Student: Which surface of the target does this nanobody cover?

Tutor: The target is a bacterial transcriptional regulator of the Cro/CI family, and the site spans several helices and neighbouring loops. The structures and binding effects discussed here are all computed, and none has been measured.

Student: Here is the target sequence: MLDTKGGQDTAMDTISAIKTRILRLCAERNITINKLATMSALPPSSVKNILYGKSTDPKISTIKKICDGLDMTLIDFFDAPEFENLEPEIK

And here is the starting nanobody: QLQLVESGGGLVQAGGSLRLSCTASGSTIMMGWFRQGPGKEREFVAVIIIEIGFTYYVDSVKGRFTISRDNAKNTLYLQMNSLKSEDTAVYYCAATISYEQGEQYWGKGTRVTVSS

In silico complex, binder last:
């Protein structure tokens, strides 16, 4: 269950949760998407492909680079309400 | 250029309520509230991601503050209940207009003072 009030929204799929987590981290830290890419040693296109590209399965190494740029762990990234109630990947 | 105009700040007794408003001059993908208390750095309060309606709050305001949006008026709200003296701050509206640019826009702020 997402830990939000008044935010009664549909369950997210995994890629949407990843997008949302990245956007929230940028908002919380007052940094742009382009700045995040620079901090993470990623081309801006790599971050853009996650956020609005056709890719639905970003590499875990790309997520780890984002975490490195934000000085956080993978555990910290995923220990977040965006991931608490995801749609099943098994169909 | 996106313009954000906040309103609704004021003086309120501890335990009281206020509703802040922020009207955006154009479309946004994400909007939120930050605050800066006396002698402190600006801190995150709450965010809404417009497309999916996802909301998130800093722990210190969970259960007391509610972020919401009126899409027809392009207006963001922050309903603040059970106010405490530590909520005293200038509250800033922030918004992002596109994933491609990722630039955040800021309002000028609205002052909230909570008296004990």
């Amino acid at each position: 269950m997402l830990d939000t009030k008044g935010g009664q929204d549909t369950a997210m799929d995994t890629i949407s949760a990843i997008k949302t987590r990245i956007l929230r981290l940028c908002a919380e830290r007052n940094i742009t998407i382009n700045k995040l890419a620079t901090m993470s040693a990623l081309p801006p296109s790599s971050v853009k492909n996650i956020l609005y590209g056709k890719s639905t399965d970003p590499k875990i190494s790309t997520i780890k680079k984002i975490c490195d740029g934000l000085d956080m762990t993978l555990i910290d990234f995923f220990d977040a309400p965006e991931f608490e109630n995801l749609e099943p990947e098994i169909k | 250029q996106l313009q954000l105009v906040e309103s609704g700040g004021g003086l309120v007794q501890a335990g009281g309520s206020l509703r802040l408003s922020c009207t955006a001059s154009g479309s946004t993908i994400m909007m939120g509230w930050f605050r800066q208390g006396p002698g402190k750095e600006r801190e995150f309060v709450a965010v809404i991601i417009i497309e999916i309606g996802f909301t998130y709050y800093v722990d210190s305001v969970k259960g007391r503050f509610t972020i919401s949006r009126d899409n027809a008026k392009n207006t963001l709200y922050l309903q603040m209940n059970s106010l405490k003296s530590e909520d005293t701050a200038v509250y800033y509206c922030a918004a992002t207009i596109s994933y491609e640019q990722g630039e955040q826009y800021w309002g000028k702020g609205t002052r909230v003072t909570v008296s004990s």

Numbering runs sequentially along each chain, without an antibody scheme. What does Ser98Asp do in the binder?

Tutor: Predicted binding is improved, and this mutant becomes the running best. The starting design cannot be placed reliably on the target, and Asp98 makes no persistent contact, so the contacts don't explain the gain.

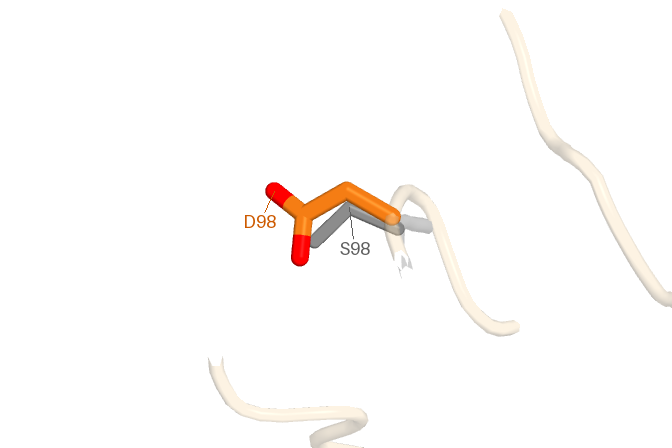
Ser98Asp, with no target residue near enough to draw; close-ups show the old side chain in gray, the new in orange and target residues in blue. Only one of the repeated predictions is pictured each time, with dashes for its possible hydrogen bonds; some don't hold up in repeat predictions, and the text doesn't count them.

Student: What about Ile52Glu with Phe54Arg?

Tutor: The pair is predicted to diminish binding greatly. In the running best, Ile52 rests against target Met12, and Phe54 against target Thr20, Pro81 and Glu82. With both hydrophobic side chains exchanged for charged ones, the binder's placement becomes uncertain. This mutant cannot separate their effects.

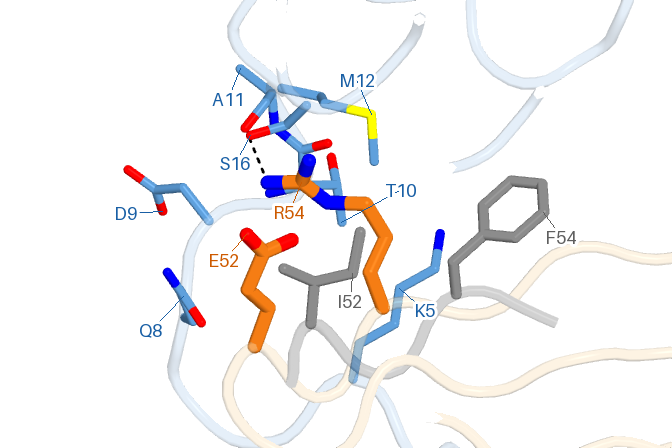
Ile52Glu and Phe54Arg, with target residues including Gln8, Met12 and Ser16.

Student: And Tyr99Val?

Tutor: Predicted binding is reduced. The tyrosine lies against target Lys19, Leu23, Leu51 and Tyr52. Valine is probably too short to span that patch, and the mutant has no dependable placement.

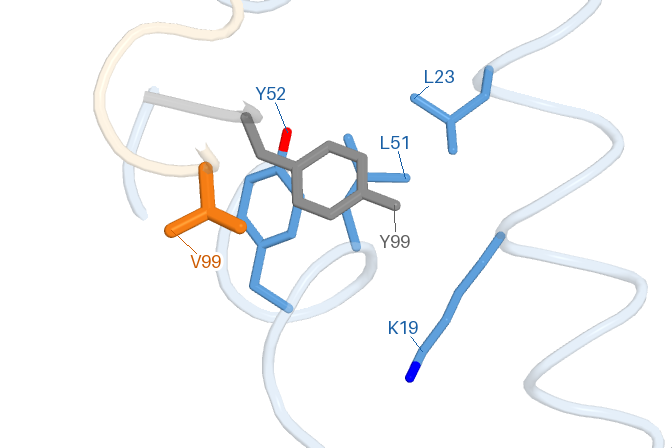
Tyr99Val, with target Lys19, Leu23, Leu51 and Tyr52.

Student: How does Phe54Arg fare alone?

Tutor: Predicted binding is sharply reduced, with no clear docking arrangement. This substitution is therefore damaging even without Ile52Glu, plausibly because it takes the ring away from target Thr20, Pro81 and Glu82.

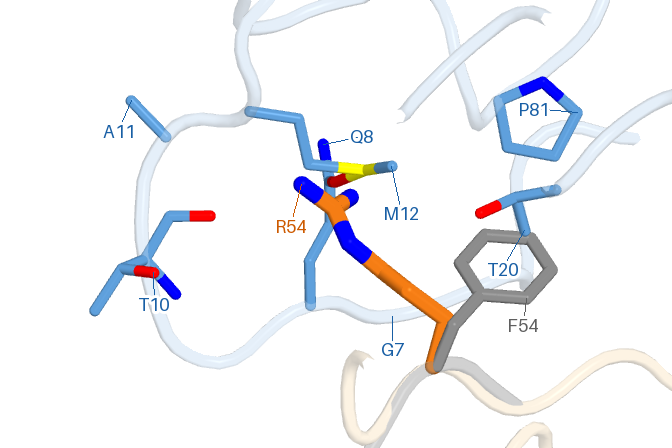
Phe54Arg overlaid on the earlier design's pose, with target residues including Met12, Thr20 and Pro81.

Student: What happens with Met30Phe and Gly102Asp?

Tutor: They are predicted to diminish binding severely. Met30 sits against target Leu23 and Ala27, while Gly102 grazes target Thr32 and Ile33. The mutant cannot be positioned reliably. Either larger side chain might crowd its site, so neither takes the blame alone.

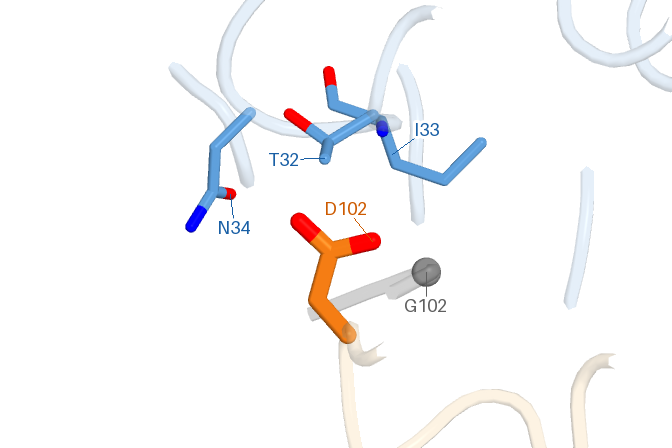
Gly102Asp overlaid on the earlier design's pose, with target Thr32, Ile33 and Asn34.

Student: What does Gly53Arg do?

Tutor: Predicted binding is reduced. Gly53 only brushes target Gly7, and with arginine the arrangement of the complex is uncertain. So faint a contact offers little explanation.

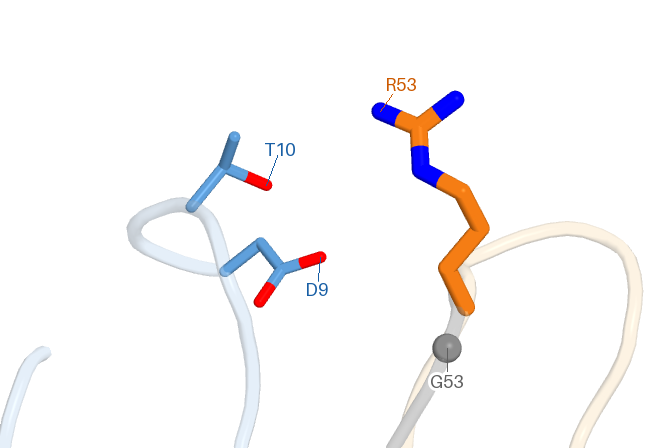
Gly53Arg, with target Asp9 and Thr10.

Student: And Phe54Met?

Tutor: Predicted binding is greatly reduced, and no reliable placement emerges. Methionine is hydrophobic too, which suggests that the fit against target Thr20, Pro81 and Glu82 depends on phenylalanine's flat, rigid shape. The running best still carries only Ser98Asp.

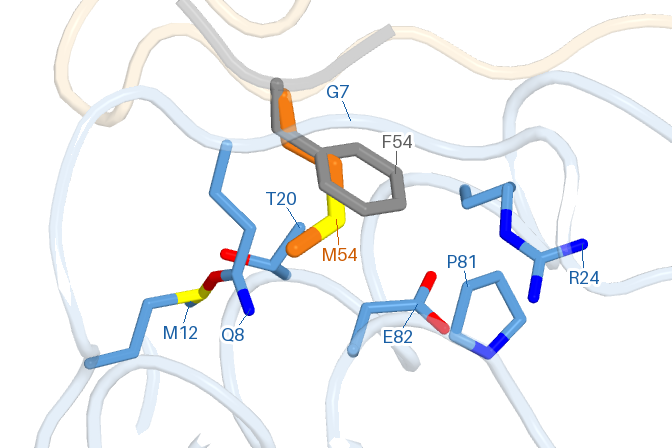
Phe54Met overlaid on the earlier design's pose, with target residues including Thr20, Pro81 and Glu82.

Student: How about Met30Leu?

Tutor: It is predicted to boost binding and is carried forward. Leucine meets the same target residues as methionine, Leu23 and Ala27, and its compact, less flexible side chain may fit that nonpolar patch better. Elsewhere, binder Val47 gains contact with target Arg24, while the backbone of binder Glu100 loses a hydrogen bond to target Tyr52.

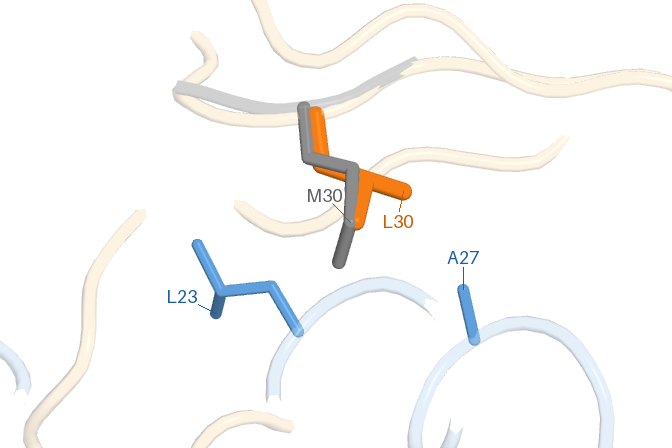
Met30Leu, with target Leu23 and Ala27.

Student: What does Ile52Glu do by itself?

Tutor: Predicted binding is improved, so it joins the running best. Glutamate keeps isoleucine's contact with target Met12 and also reaches target Lys19, forming a salt bridge that probably drives the gain. Binder Ile49 now touches target Thr20, although binder Tyr56 loses its hydrogen bond to target Arg24.

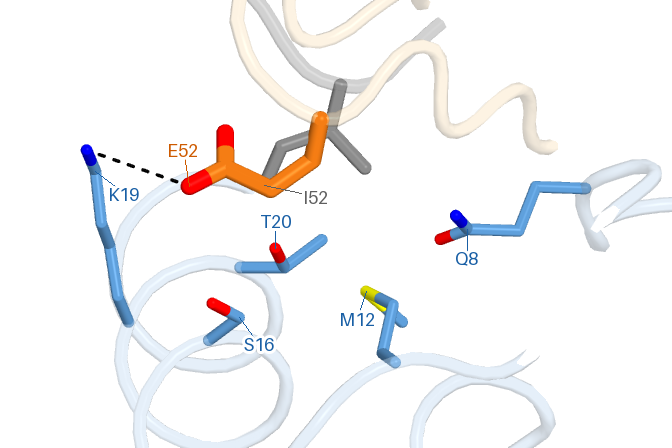
Ile52Glu, with target residues including Met12, Ser16 and Lys19.

Student: And Val47Ile together with Gly53Arg?

Tutor: The combination is predicted to boost binding, and both are kept. Ile47 leans on target Arg24 as valine does. Gly53 has no lasting contact in this background, whereas Arg53 forms a salt bridge with target Asp9. That may help, but Gly53Arg alone is unfavorable in the earlier background, so its effect may depend on Ile47 or the other retained substitutions.

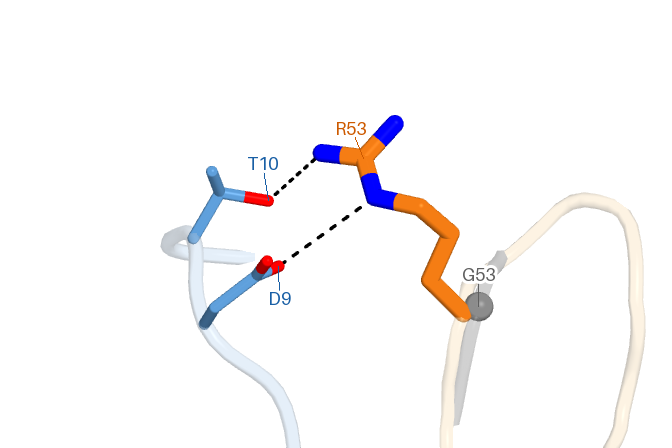
Gly53Arg, with target Asp9 and Thr10.

Student: What does Phe54Arg do on this running best?

Tutor: Predicted binding is greatly reduced. Here the ring nestles among target Gly7, Met12, Thr20, Pro81 and Glu82. Arginine alone apparently cannot make up for that packing, and the mutant's position is unresolved.

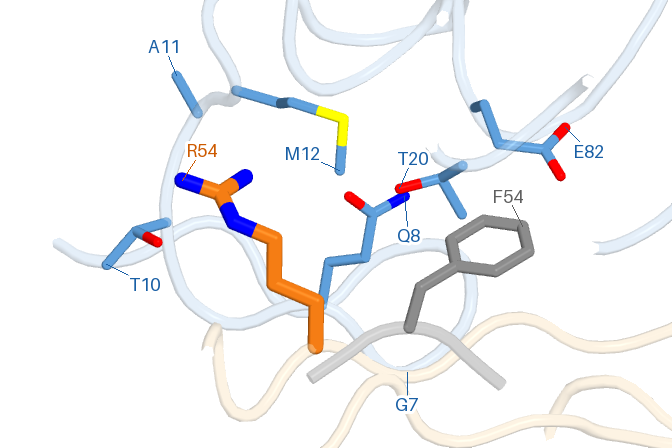
Phe54Arg, with target residues including Gly7, Met12, Thr20 and Glu82.

Student: What about Arg53Gly, Phe54Tyr and Tyr99Ile?

Tutor: Together they are predicted to diminish binding strongly, leaving no trustworthy placement. They remove the salt bridge to target Asp9, add a hydroxyl to the packed ring, and replace Tyr99, which hydrogen-bonds to target Lys19 besides covering its patch. Any of these could contribute.

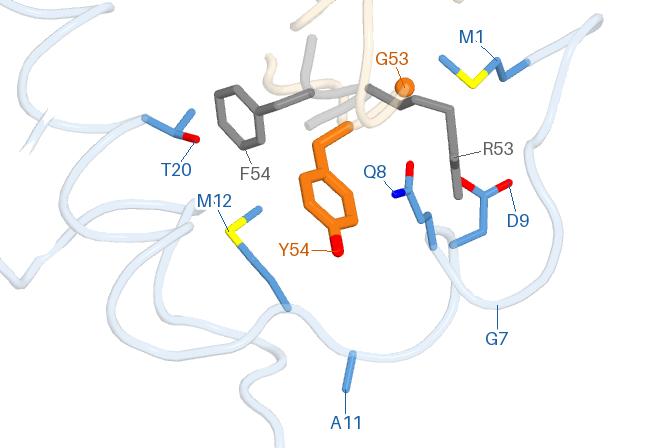
Arg53Gly and Phe54Tyr, with target residues including Asp9, Met12 and Thr20.

Student: And just Phe54Tyr with Tyr99Ile?

Tutor: Predicted binding is again greatly reduced, even with Arg53 present. Tyr54 gains a hydrogen bond to target Glu82 but loses touch with Gly7 and Pro81. Ile99 keeps target Leu51 and Tyr52 and adds Lys48, but gives up Lys19 and Leu23. The lost contacts probably outweigh the new ones, though each substitution's share is unknown.

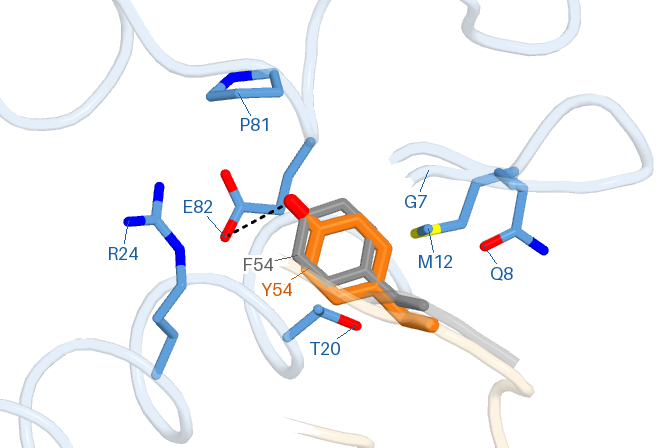
Phe54Tyr, with target residues including Met12, Thr20 and Glu82.

Student: How do Thr55Tyr and Glu100Asp fare?

Tutor: Predicted binding is reduced. Tyr55 keeps the backbone hydrogen bond with target Gly7 and trades contact with target Leu2 for Gly6 and Gly7, while binder Tyr56 and Tyr57 gain hydrogen bonds to target Lys5. Asp100 retains the hydrogen bonds to target Lys48 and Tyr52 but loses the Lys48 salt bridge. Its shorter reach may be the cost, though this mutant doesn't isolate it.

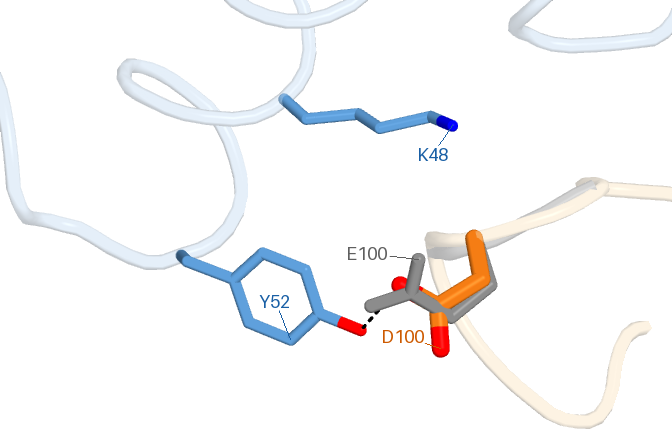
Glu100Asp, with target Lys48 and Tyr52.

Student: What about Glu100Trp?

Tutor: It is predicted to diminish binding greatly. Tryptophan lies against target Lys48 but cannot form glutamate's salt bridge, and it holds target Tyr52 only through a backbone hydrogen bond. Binder Glu52 also leaves target Met12, and binder Gln101 loses its backbone pairing with target Ile33. Bulk seems a poor replacement for a well-placed negative charge.

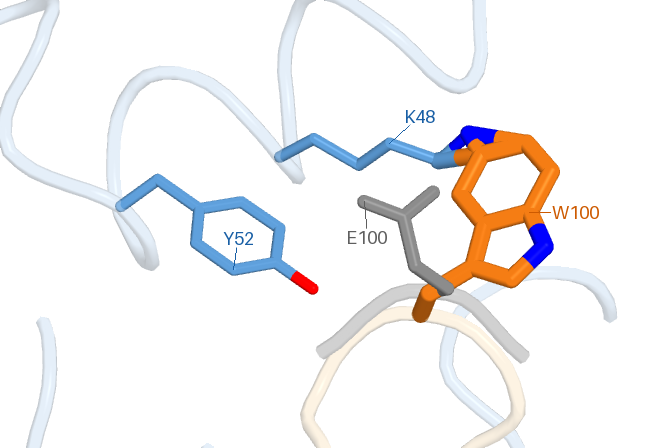
Glu100Trp, with target Lys48 and Tyr52.

Student: What happens with Phe54Arg, Ile97Pro and Gln101Asp?

Tutor: Predicted binding is improved, and all three are kept. The binder shifts on the target. Arg54 keeps target Met12, leaves the ring's other partners, touches Gln8 and hydrogen-bonds to the backbone of Thr10. Where Ile97 has no stable contact, the Pro97 backbone hydrogen-bonds to target Tyr52. The backbone bond at binder position 101 moves from target Ile33 to Asn34.

Binder Ile29 now meets target Leu23 and Tyr52, and binder Phe34 replaces Leu30 against target Ala27. Binder Tyr56 loses target Pro81, and binder Tyr99 loses its hydrogen bond to target Lys19. The shift may be what accommodates arginine, but no single substitution can be credited.

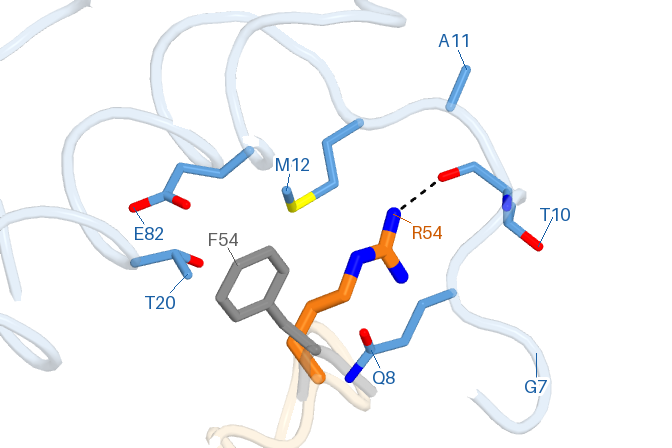
Phe54Arg, with target residues including Gln8, Thr10 and Met12.

Student: Which design is best overall?

Tutor: That mutant is, with a confidently modelled interface and predicted binding greatly improved over the start. It carries Met30Leu, Val47Ile, Ile52Glu, Gly53Arg, Phe54Arg, Ile97Pro, Ser98Asp and Gln101Asp.

Its sequence is: QLQLVESGGGLVQAGGSLRLSCTASGSTILMGWFRQGPGKEREFVAIIIIEERRTYYVDSVKGRFTISRDNAKNTLYLQMNSLKSEDTAVYYCAATPDYEDGEQYWGKGTRVTVSS

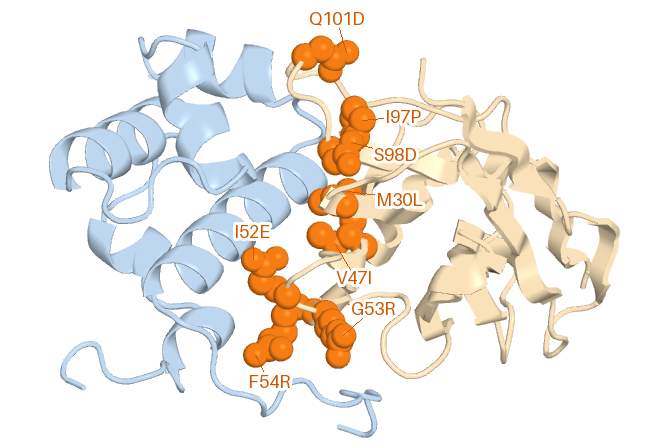
The whole final complex, with the target pale blue, the binder pale orange and side chains that differ from the start as orange spheres.

Student: So what does this target want from a binder?

Tutor: The predictions favor hydrophobic cover for the target helix running through Thr20, Leu23, Arg24 and Ala27, supplied by binder Ile29, Leu30, Phe34, Phe44, Ile47, Ile49 and Tyr56. Leucine is preferred to methionine at 30. They also favor glutamates facing lysines: binder Glu51 and Glu52 pair with target Lys19, and binder Glu100 with target Lys48 or, after the shift, Lys54. The backbone of the binder loop from Pro97 to Gly102 adds hydrogen bonds to target Ile33, Asn34, Lys48 and Tyr52.

Other preferences depend on context. Before the shift, the predictions favor phenylalanine at binder position 54 and tyrosine at 99, and arginine at 53 or 54 appears in better designs only alongside other substitutions. They argue against introducing either arginine alone, and against methionine at 54, a small aliphatic side chain at 99 or tryptophan at 100.